Antibody Fv variants against a Ruminococcus DUF2185 domain-containing protein

The target is a DUF2185 domain-containing protein from Ruminococcus.

Target sequence: MKNTFPFADSPDVAVFTCCHITDEGEPVLYVSHDDDGYWQFLCGGHHSNEDARLVSLQYIYKLDNTVGETAELGDGQSAERSAVGEKWVVL

Starting Fv, numbered sequentially along each chain: VH: QVQLVQSGAEVKKPGASVKVSCKASGYTFTRYLIHWVRQAPGQGLEWMGWIKPKDGSTNYAQKVQGRVTMTADTSTSTAYMDLRSLRSDDTAVYYCARFDITQRHAVWGQGTTVTVSS VL: DIVMTQTPLSLSVTPGQPASISCKSSQSLDNSRVFNFTYWYLQKPGQPPQLLIYEVSNRASGVPDRFSGSGSGTDFTLKISRVEAEDVGIYYCMQKDKKVLTFGQGTKVEIK

The two are predicted to dock like this:
Amino acid sequence: MKNTFPFADSPDVAVFTCCHITDEGEPVLYVSHDDDGYWQFLCGGHHSNEDARLVSLQYIYKLDNTVGETAELGDGQSAERSAVGEKWVVL
Amino acid sequence: QVQLVQSGAEVKKPGASVKVSCKASGYTFTRYLIHWVRQAPGQGLEWMGWIKPKDGSTNYAQKVQGRVTMTADTSTSTAYMDLRSLRSDDTAVYYCARFDITQRHAVWGQGTTVTVSS
Amino acid sequence: DIVMTQTPLSLSVTPGQPASISCKSSQSLDNSRVFNFTYWYLQKPGQPPQLLIYEVSNRASGVPDRFSGSGSGTDFTLKISRVEAEDVGIYYCMQKDKKVLTFGQGTKVEIK
């Protein structure tokens, strides 16, 4: 079996996402790798604090393994894409 | 259980340096940042910075930039905060703290009193 | 850097009465593309700080339900519905920017 988990972080680390992804089926379009090493995987819109959900990194990867293309984002970097299947643009 | 145990109280003269240790136990030391926060007598909490033990990277508060060095020794699970060119207004209790990655849980060291007096 | 400003800096409260502490950030902490949360800490006399509220409004484990947090944008509030003697201490709001933690100045709560 090939190792396909592209992130250096453990699959069980907690990451932030939004209810638009978990509850409403929106795609992951914005990824932030914060300066302190934690991750946010978000829809492409703006968020209120009530939208926050905590999930495992593995949950996000299983939901959409194309987020794995952002695994090399360094601390403090963010990336976005216009749709699933489009290229990530580092911001 | 997660614990942070700090070194003992220090009395220093102005111009000296102090190095406070923070020994971690009960978790994988390299998975979490160690923050340093100080509190002068009768004052509020002042964040000083953090260290990422995994790679030694740091981020310092602007007020102490240039005078502080934070290090970590992964073989002993110990973080250090070295504050140089001490002044009387550096008199404070110095805390190390570990937050989990989501900051929903926090563990603080017991505090180390540093007194700077001439 | 974001500045967190607390008001009031001191409260004297009759036991059993409500208390409210305000924390205002210098920049909006919501309606952005990423989450920037606020947190509330209590420091009891002679103790390190302890977490009360995480992510604006969620009580940490073991925190009584008389504590509540709320807020959005630049304005955040901690409420204590009925202050008890064990609630004395200094309350801090805190926020995390991508690389910086910022505490408010603290609000000292005393029993009258």

All structures and binding outcomes here are predictions, with no experimental measurements behind them.

The first variant has histidine in place of heavy-chain Leu33. Compared with the starting design, which serves as the baseline, it shows about the same predicted affinity. Leucine rests against target Asp36, while histidine also reaches target Asp35 and hydrogen bonds to its backbone. Meanwhile, heavy-chain Trp50 loses its packing with target Asp36, as does light-chain Lys96 with target Tyr38. The gains and losses may cancel, and leucine stays.

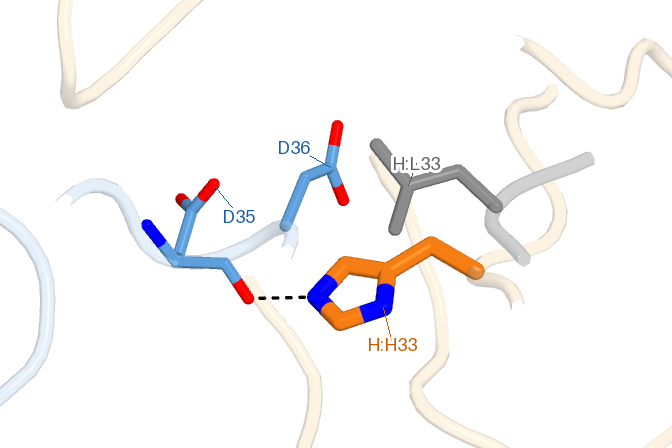
Histidine (orange) in place of heavy-chain Leu33 (gray), with target Asp35 and Asp36 in blue. These views use one predicted model apiece and draw its polar contacts as dashes; some don't hold up in repeat predictions, and the text doesn't count them.

For leucine in place of light-chain Phe37 and glutamine in place of light-chain Glu55, the predicted call is worse. In the baseline both original residues lie against target Phe16, and the phenylalanine also meets target Asn49 and Ala52. The variant cannot be placed reliably on the target. Losing the aromatic ring is a plausible cause, but the two changes cannot be separated.

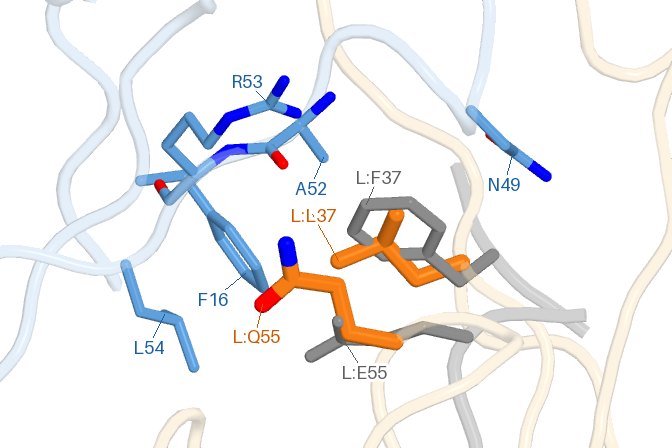
Leucine and glutamine in place of light-chain Phe37 and Glu55, near target Phe16, Asn49 and Ala52.

Tyrosine in place of heavy-chain Leu33, with histidine in place of light-chain Phe35, is predicted to weaken binding. The phenylalanine sits in CDR-L1, nestled among target Cys18, Leu42, His47, Asn49, Asp51 and Ala52, and its backbone hydrogen bonds to target Gln40. No dependable model of the new complex emerges. A smaller, more polar ring may fill this site poorly, though the bulky tyrosine beside target Asp36 could also contribute.

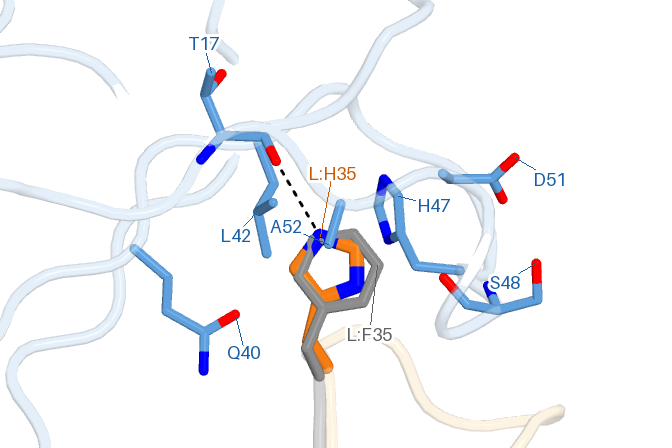
Histidine in place of light-chain Phe35, among target Gln40, Leu42, His47, Asp51 and Ala52.

Relative to the baseline, the variant with serine in place of light-chain Asp30 and asparagine in place of light-chain Phe37 shows a loss of predicted affinity. The aspartate only grazes target His47, Ser48 and Asn49, so suspicion falls more on removing the ring beside target Phe16. That fits the earlier leucine variant, but neither isolates the position, and the new contacts are uncertain.

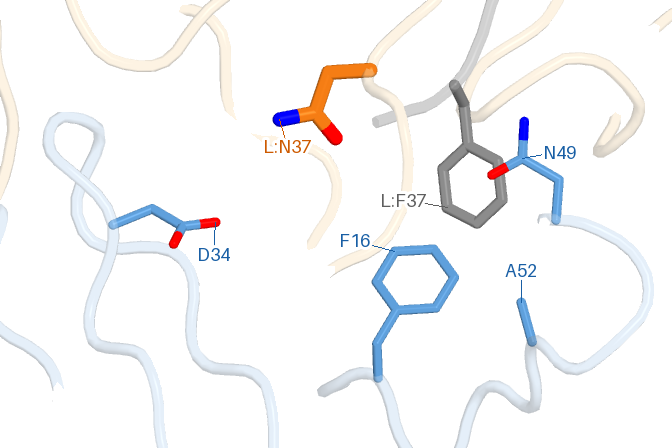
Asparagine in place of light-chain Phe37, with target Phe16, Asn49 and Ala52.

Serine in place of heavy-chain Lys52 together with methionine in place of light-chain Asn31 comes out worse in the prediction. The lysine forms a salt bridge with target Asp75, which serine cannot supply. The asparagine shares a backbone hydrogen bond with target His47, and methionine could in principle keep it unless the loop changes shape. Without a trustworthy bound structure, either change may be responsible.

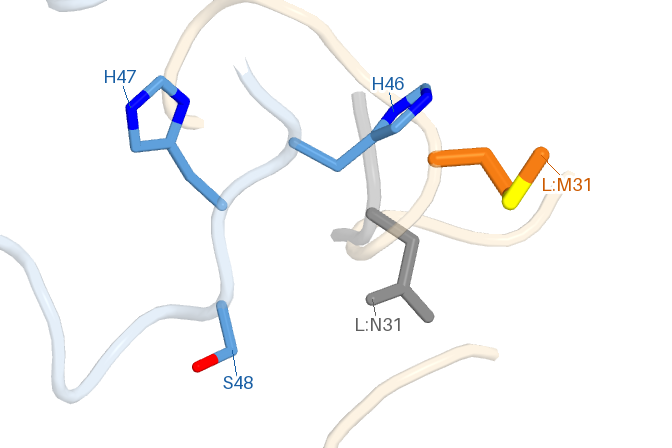
Methionine in place of light-chain Asn31, beside target His46, His47 and Ser48.

Tyrosine in place of heavy-chain Leu33, now with serine in place of light-chain Arg33, is expected to weaken binding. The arginine lies along target Tyr30 and His46, bonds through its backbone to target His47, and forms a salt bridge with target Glu80. Serine has neither the reach nor the charge to replace that side chain. This is a reasonable explanation, although the variant's placement is unresolved and the tyrosine may matter too.

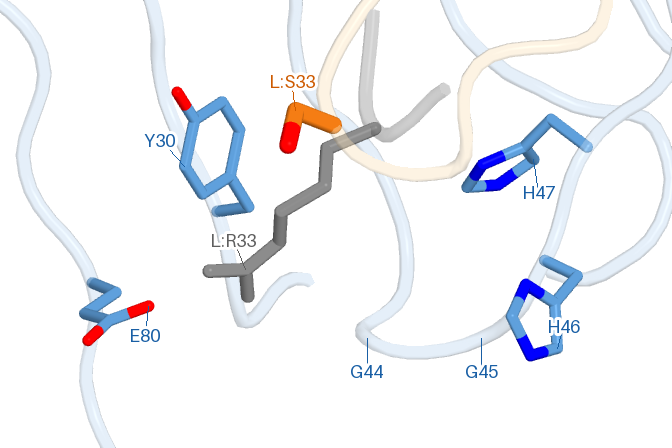
Serine in place of light-chain Arg33, with target Tyr30, His46, His47 and Glu80.

Against the baseline, the variant carrying serine in place of light-chain Lys99 shows essentially no change in computed affinity. This CDR-L3 lysine leans on target Asp35, whereas serine hydrogen bonds to that aspartate and touches target Asp36. One polar side chain seems able to stand in for another beside this acidic loop. Lysine is retained.

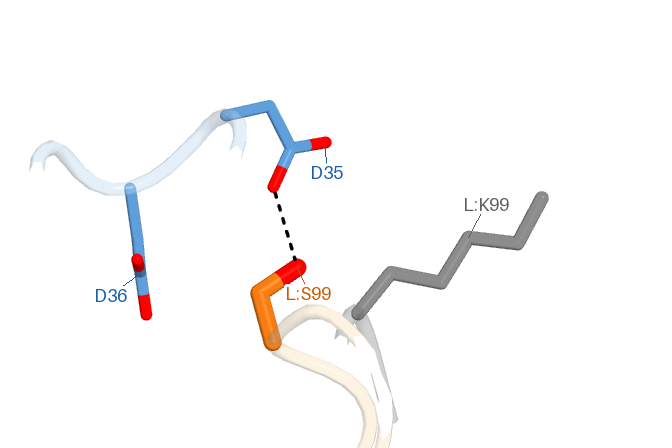
Serine in place of light-chain Lys99, next to target Asp35 and Asp36.

With glycine in place of light-chain Val34, the predicted call is worse. Valine fits against Tyr30 and Leu42 on the target's strands, and the glycine variant has no well-defined binding position. Removing the side chain probably gives up that packing, and may also loosen CDR-L1.

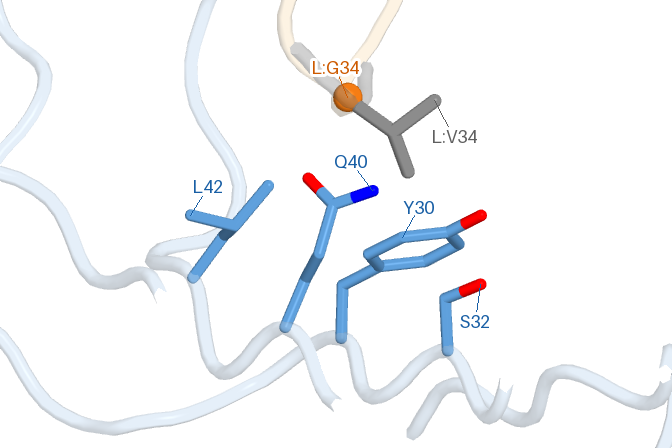
Glycine in place of light-chain Val34, with target Tyr30, Ser32, Gln40 and Leu42.

Leucine in place of the same light-chain Val34 is predicted to weaken binding. Its contacts cannot be read with confidence, but extra hydrocarbon evidently does not help. Polar groups from target Tyr30, Ser32 and Gln40 lie nearby, so shape and polarity may matter more here than size alone.

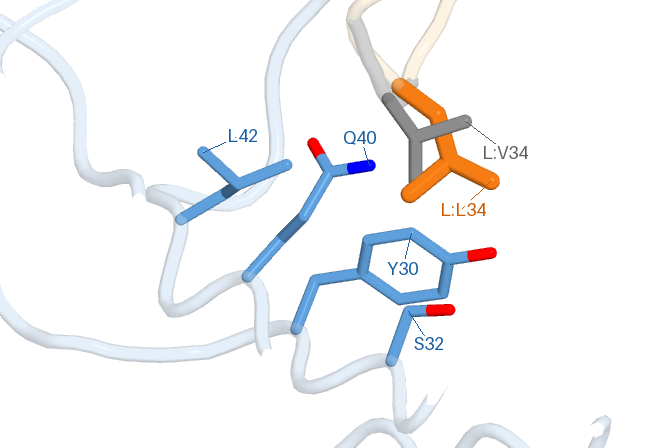
Leucine in place of light-chain Val34, with target Tyr30, Ser32, Gln40 and Leu42.

Compared with the baseline, the variant with lysine in place of light-chain Ser32 shows a gain in predicted affinity. Both residues make the same backbone hydrogen bond with target His47. Elsewhere, the backbone of light-chain Lys99 gains a bond to target Asp35, and heavy-chain Trp50 leaves target Asp36. These contacts do not clearly explain the gain, though added positive charge may suit this acidic target. The variant becomes the baseline.

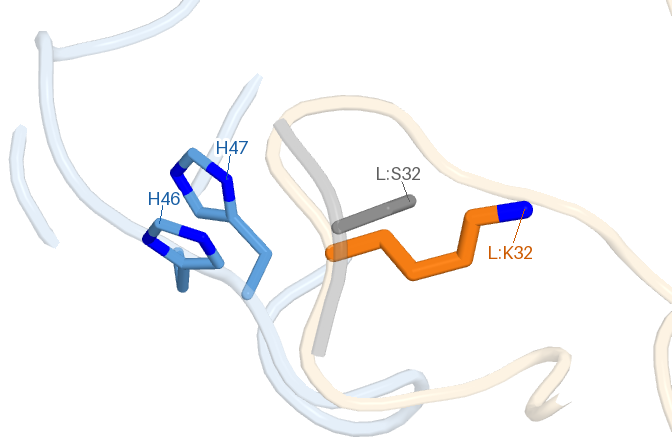
Lysine in place of light-chain Ser32, beside target His46 and His47.

For glutamate in place of both heavy-chain Gln103 and light-chain Asp30, the computed verdict is worse. The glutamine just brushes target Asp36, and its replacement holds no lasting contact. The light-chain glutamate keeps the aspartate's hydrogen bond to the backbone of target Asn49, adds a bond to that residue, and settles against it and target Ser48. Light-chain Val34 also reaches target Gln40, but light-chain Lys96 loses its salt bridge with target Asp34. That loss, or extra negative charge near the acidic loop, may outweigh the added contacts.

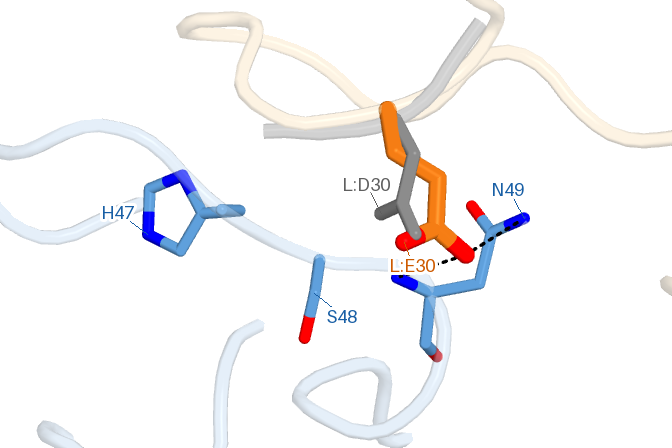
Glutamate in place of light-chain Asp30, with target His47, Ser48 and Asn49.

Proline in place of light-chain Asp30, with aspartate in place of light-chain Asn36, is predicted to weaken binding greatly. In the baseline, the former position bonds to the backbone of target Asn49, while the latter scarcely meets that residue. The variant yields no reliable complex. Proline may distort CDR-L1, or the relocated negative charge may be poorly tolerated.

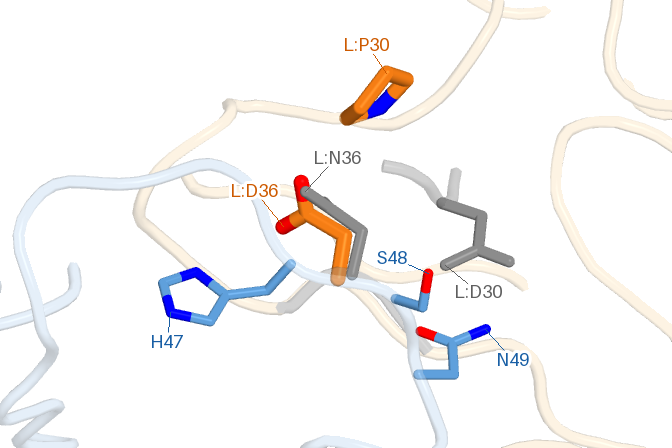
Proline and aspartate in place of light-chain Asp30 and Asn36, overlaid on the baseline's pose near target His47, Ser48 and Asn49.

Relative to the baseline, the variant with proline in place of heavy-chain Ile101 and glutamate in place of light-chain Val34 shows a large gain in predicted affinity. Proline keeps isoleucine's contact with target Tyr38 and may stiffen CDR-H3. Glutamate gives up valine's contact with target Leu42, stays against target Tyr30, and hydrogen bonds to target Tyr30 and Ser32. Light-chain Phe35 now presses on target Gln40 and light-chain Lys98 bonds to target Ser32, while light-chain Lys99 loses its backbone bond to target Asp35. A carboxylate can accept bonds from these target hydroxyls, as glycine and leucine cannot, but its share of the gain is unknown. Both changes enter the baseline.

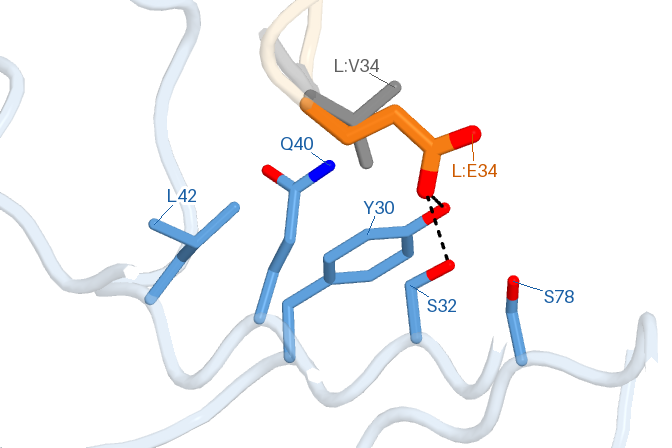
Glutamate in place of light-chain Val34, with target Tyr30, Ser32, Leu42 and Ser78.

With tyrosine in place of light-chain Leu29, the predicted call is far worse. Neither has much direct contact: leucine skims target Asn49, and tyrosine target His47. Although light-chain Phe35 gains contact with target Cys18, the light chain loses the hydrogen bonds from its Asp30 to target Asn49 and from its Lys98 to target Ser32, plus the salt bridge from its Lys96 to target Asp34. Leucine probably supports the binding loops in a way the larger ring disrupts.

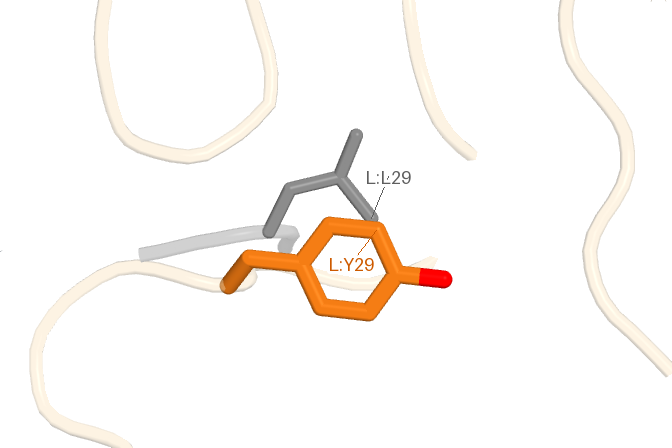
Tyrosine in place of light-chain Leu29, with no target residue near enough to be drawn.

Arginine in place of light-chain Lys96 is predicted to strengthen binding greatly. It keeps the salt bridges with target Asp34 and Asp36 and adds packing against target Tyr38. Its broad, flat guanidinium group plausibly suits a site combining carboxylates with an aromatic ring. In addition, heavy-chain Lys52 forms a salt bridge with target Asp35, heavy-chain Pro101 meets target Asp36, and light-chain Asp30 gains a hydrogen bond to target Asn49. The arginine is carried forward.

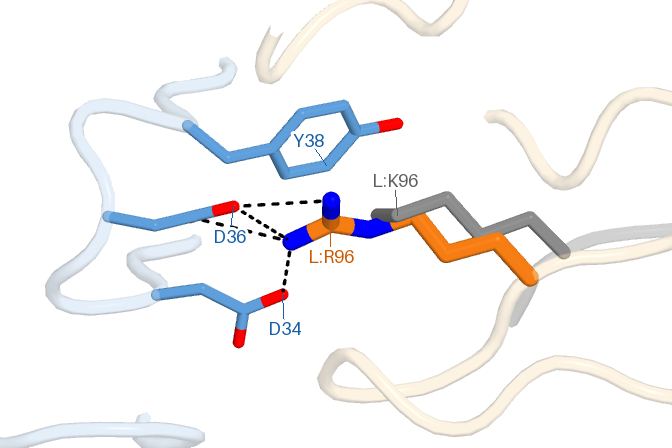
Arginine in place of light-chain Lys96, with target Asp34, Asp36 and Tyr38.

Against this baseline, the variant with lysine in place of heavy-chain Arg104 and serine in place of light-chain Arg33 shows a large loss of predicted affinity. The heavy-chain arginine rests on target Leu54, and the light-chain arginine's side chain engages target Tyr30 and Glu80. How the variant would sit is unclear. Both variants containing this serine fare poorly, which suggests that light-chain Arg33 matters, though it is never changed alone.

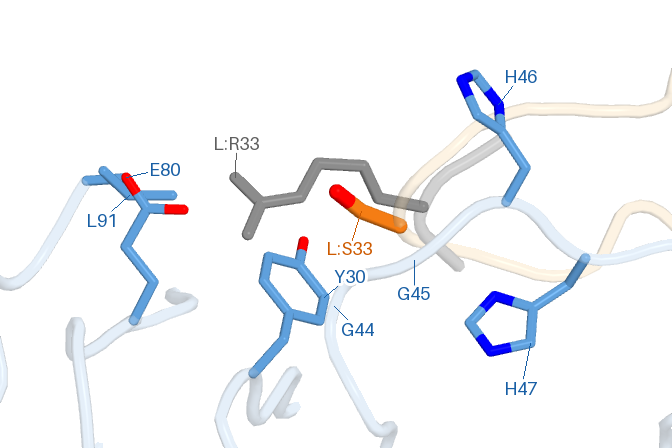
Serine in place of light-chain Arg33, near target Tyr30, His47, Glu80 and Leu91.

The best design overall carries heavy-chain Pro101 with light-chain Lys32, Glu34 and Arg96. It is predicted to bind far better than the start, and its interface is modelled with confidence.

Final sequence: VH: QVQLVQSGAEVKKPGASVKVSCKASGYTFTRYLIHWVRQAPGQGLEWMGWIKPKDGSTNYAQKVQGRVTMTADTSTSTAYMDLRSLRSDDTAVYYCARFDPTQRHAVWGQGTTVTVSS VL: DIVMTQTPLSLSVTPGQPASISCKSSQSLDNKREFNFTYWYLQKPGQPPQLLIYEVSNRASGVPDRFSGSGSGTDFTLKISRVEAEDVGIYYCMQRDKKVLTFGQGTKVEIK

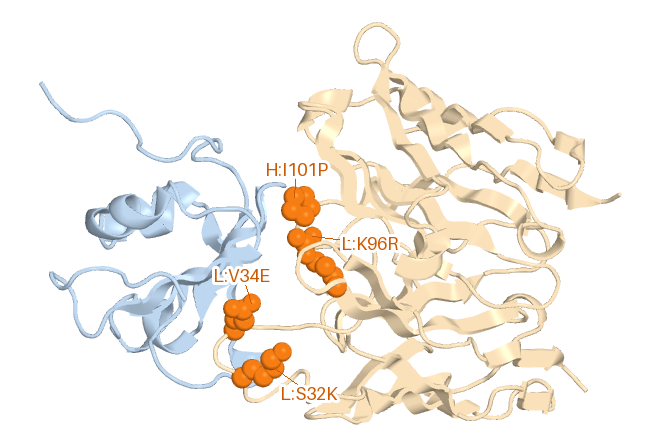
The final complex, with the target in pale blue, the Fv in pale orange and side chains that differ from the start as orange spheres.

The predictions favor an interface carried mainly by the light chain. In its CDR-L1, they favor Phe35 among target Leu42, His47 and Ala52, an aromatic Phe37 against target Phe16, and a long, positive Arg33 reaching target Glu80. Light-chain positions 31 and 32 hold target His47 through their backbones, with lysine preferred to serine at 32. Light-chain Glu34, which in the final model bonds to target Tyr30, Ser32 and Ser78, is favored jointly with heavy-chain Pro101 against target Tyr38. The target's acidic stretch from Asp34 to Asp36 is best met by positive charge, above all light-chain Arg96, with support from heavy-chain Lys52. Heavy-chain position 33 tolerates histidine and light-chain position 99 tolerates serine, at least in the starting design.

In the light chain, the predictions argue against glycine or leucine at position 34 and against tyrosine at 29, even though that position hardly meets the target. Less firmly, because the evidence comes from paired changes, they discourage replacing the CDR-L1 phenylalanines or arginine, putting proline at light-chain position 30, and adding negative charge at heavy-chain position 103 beside the target's acidic loop.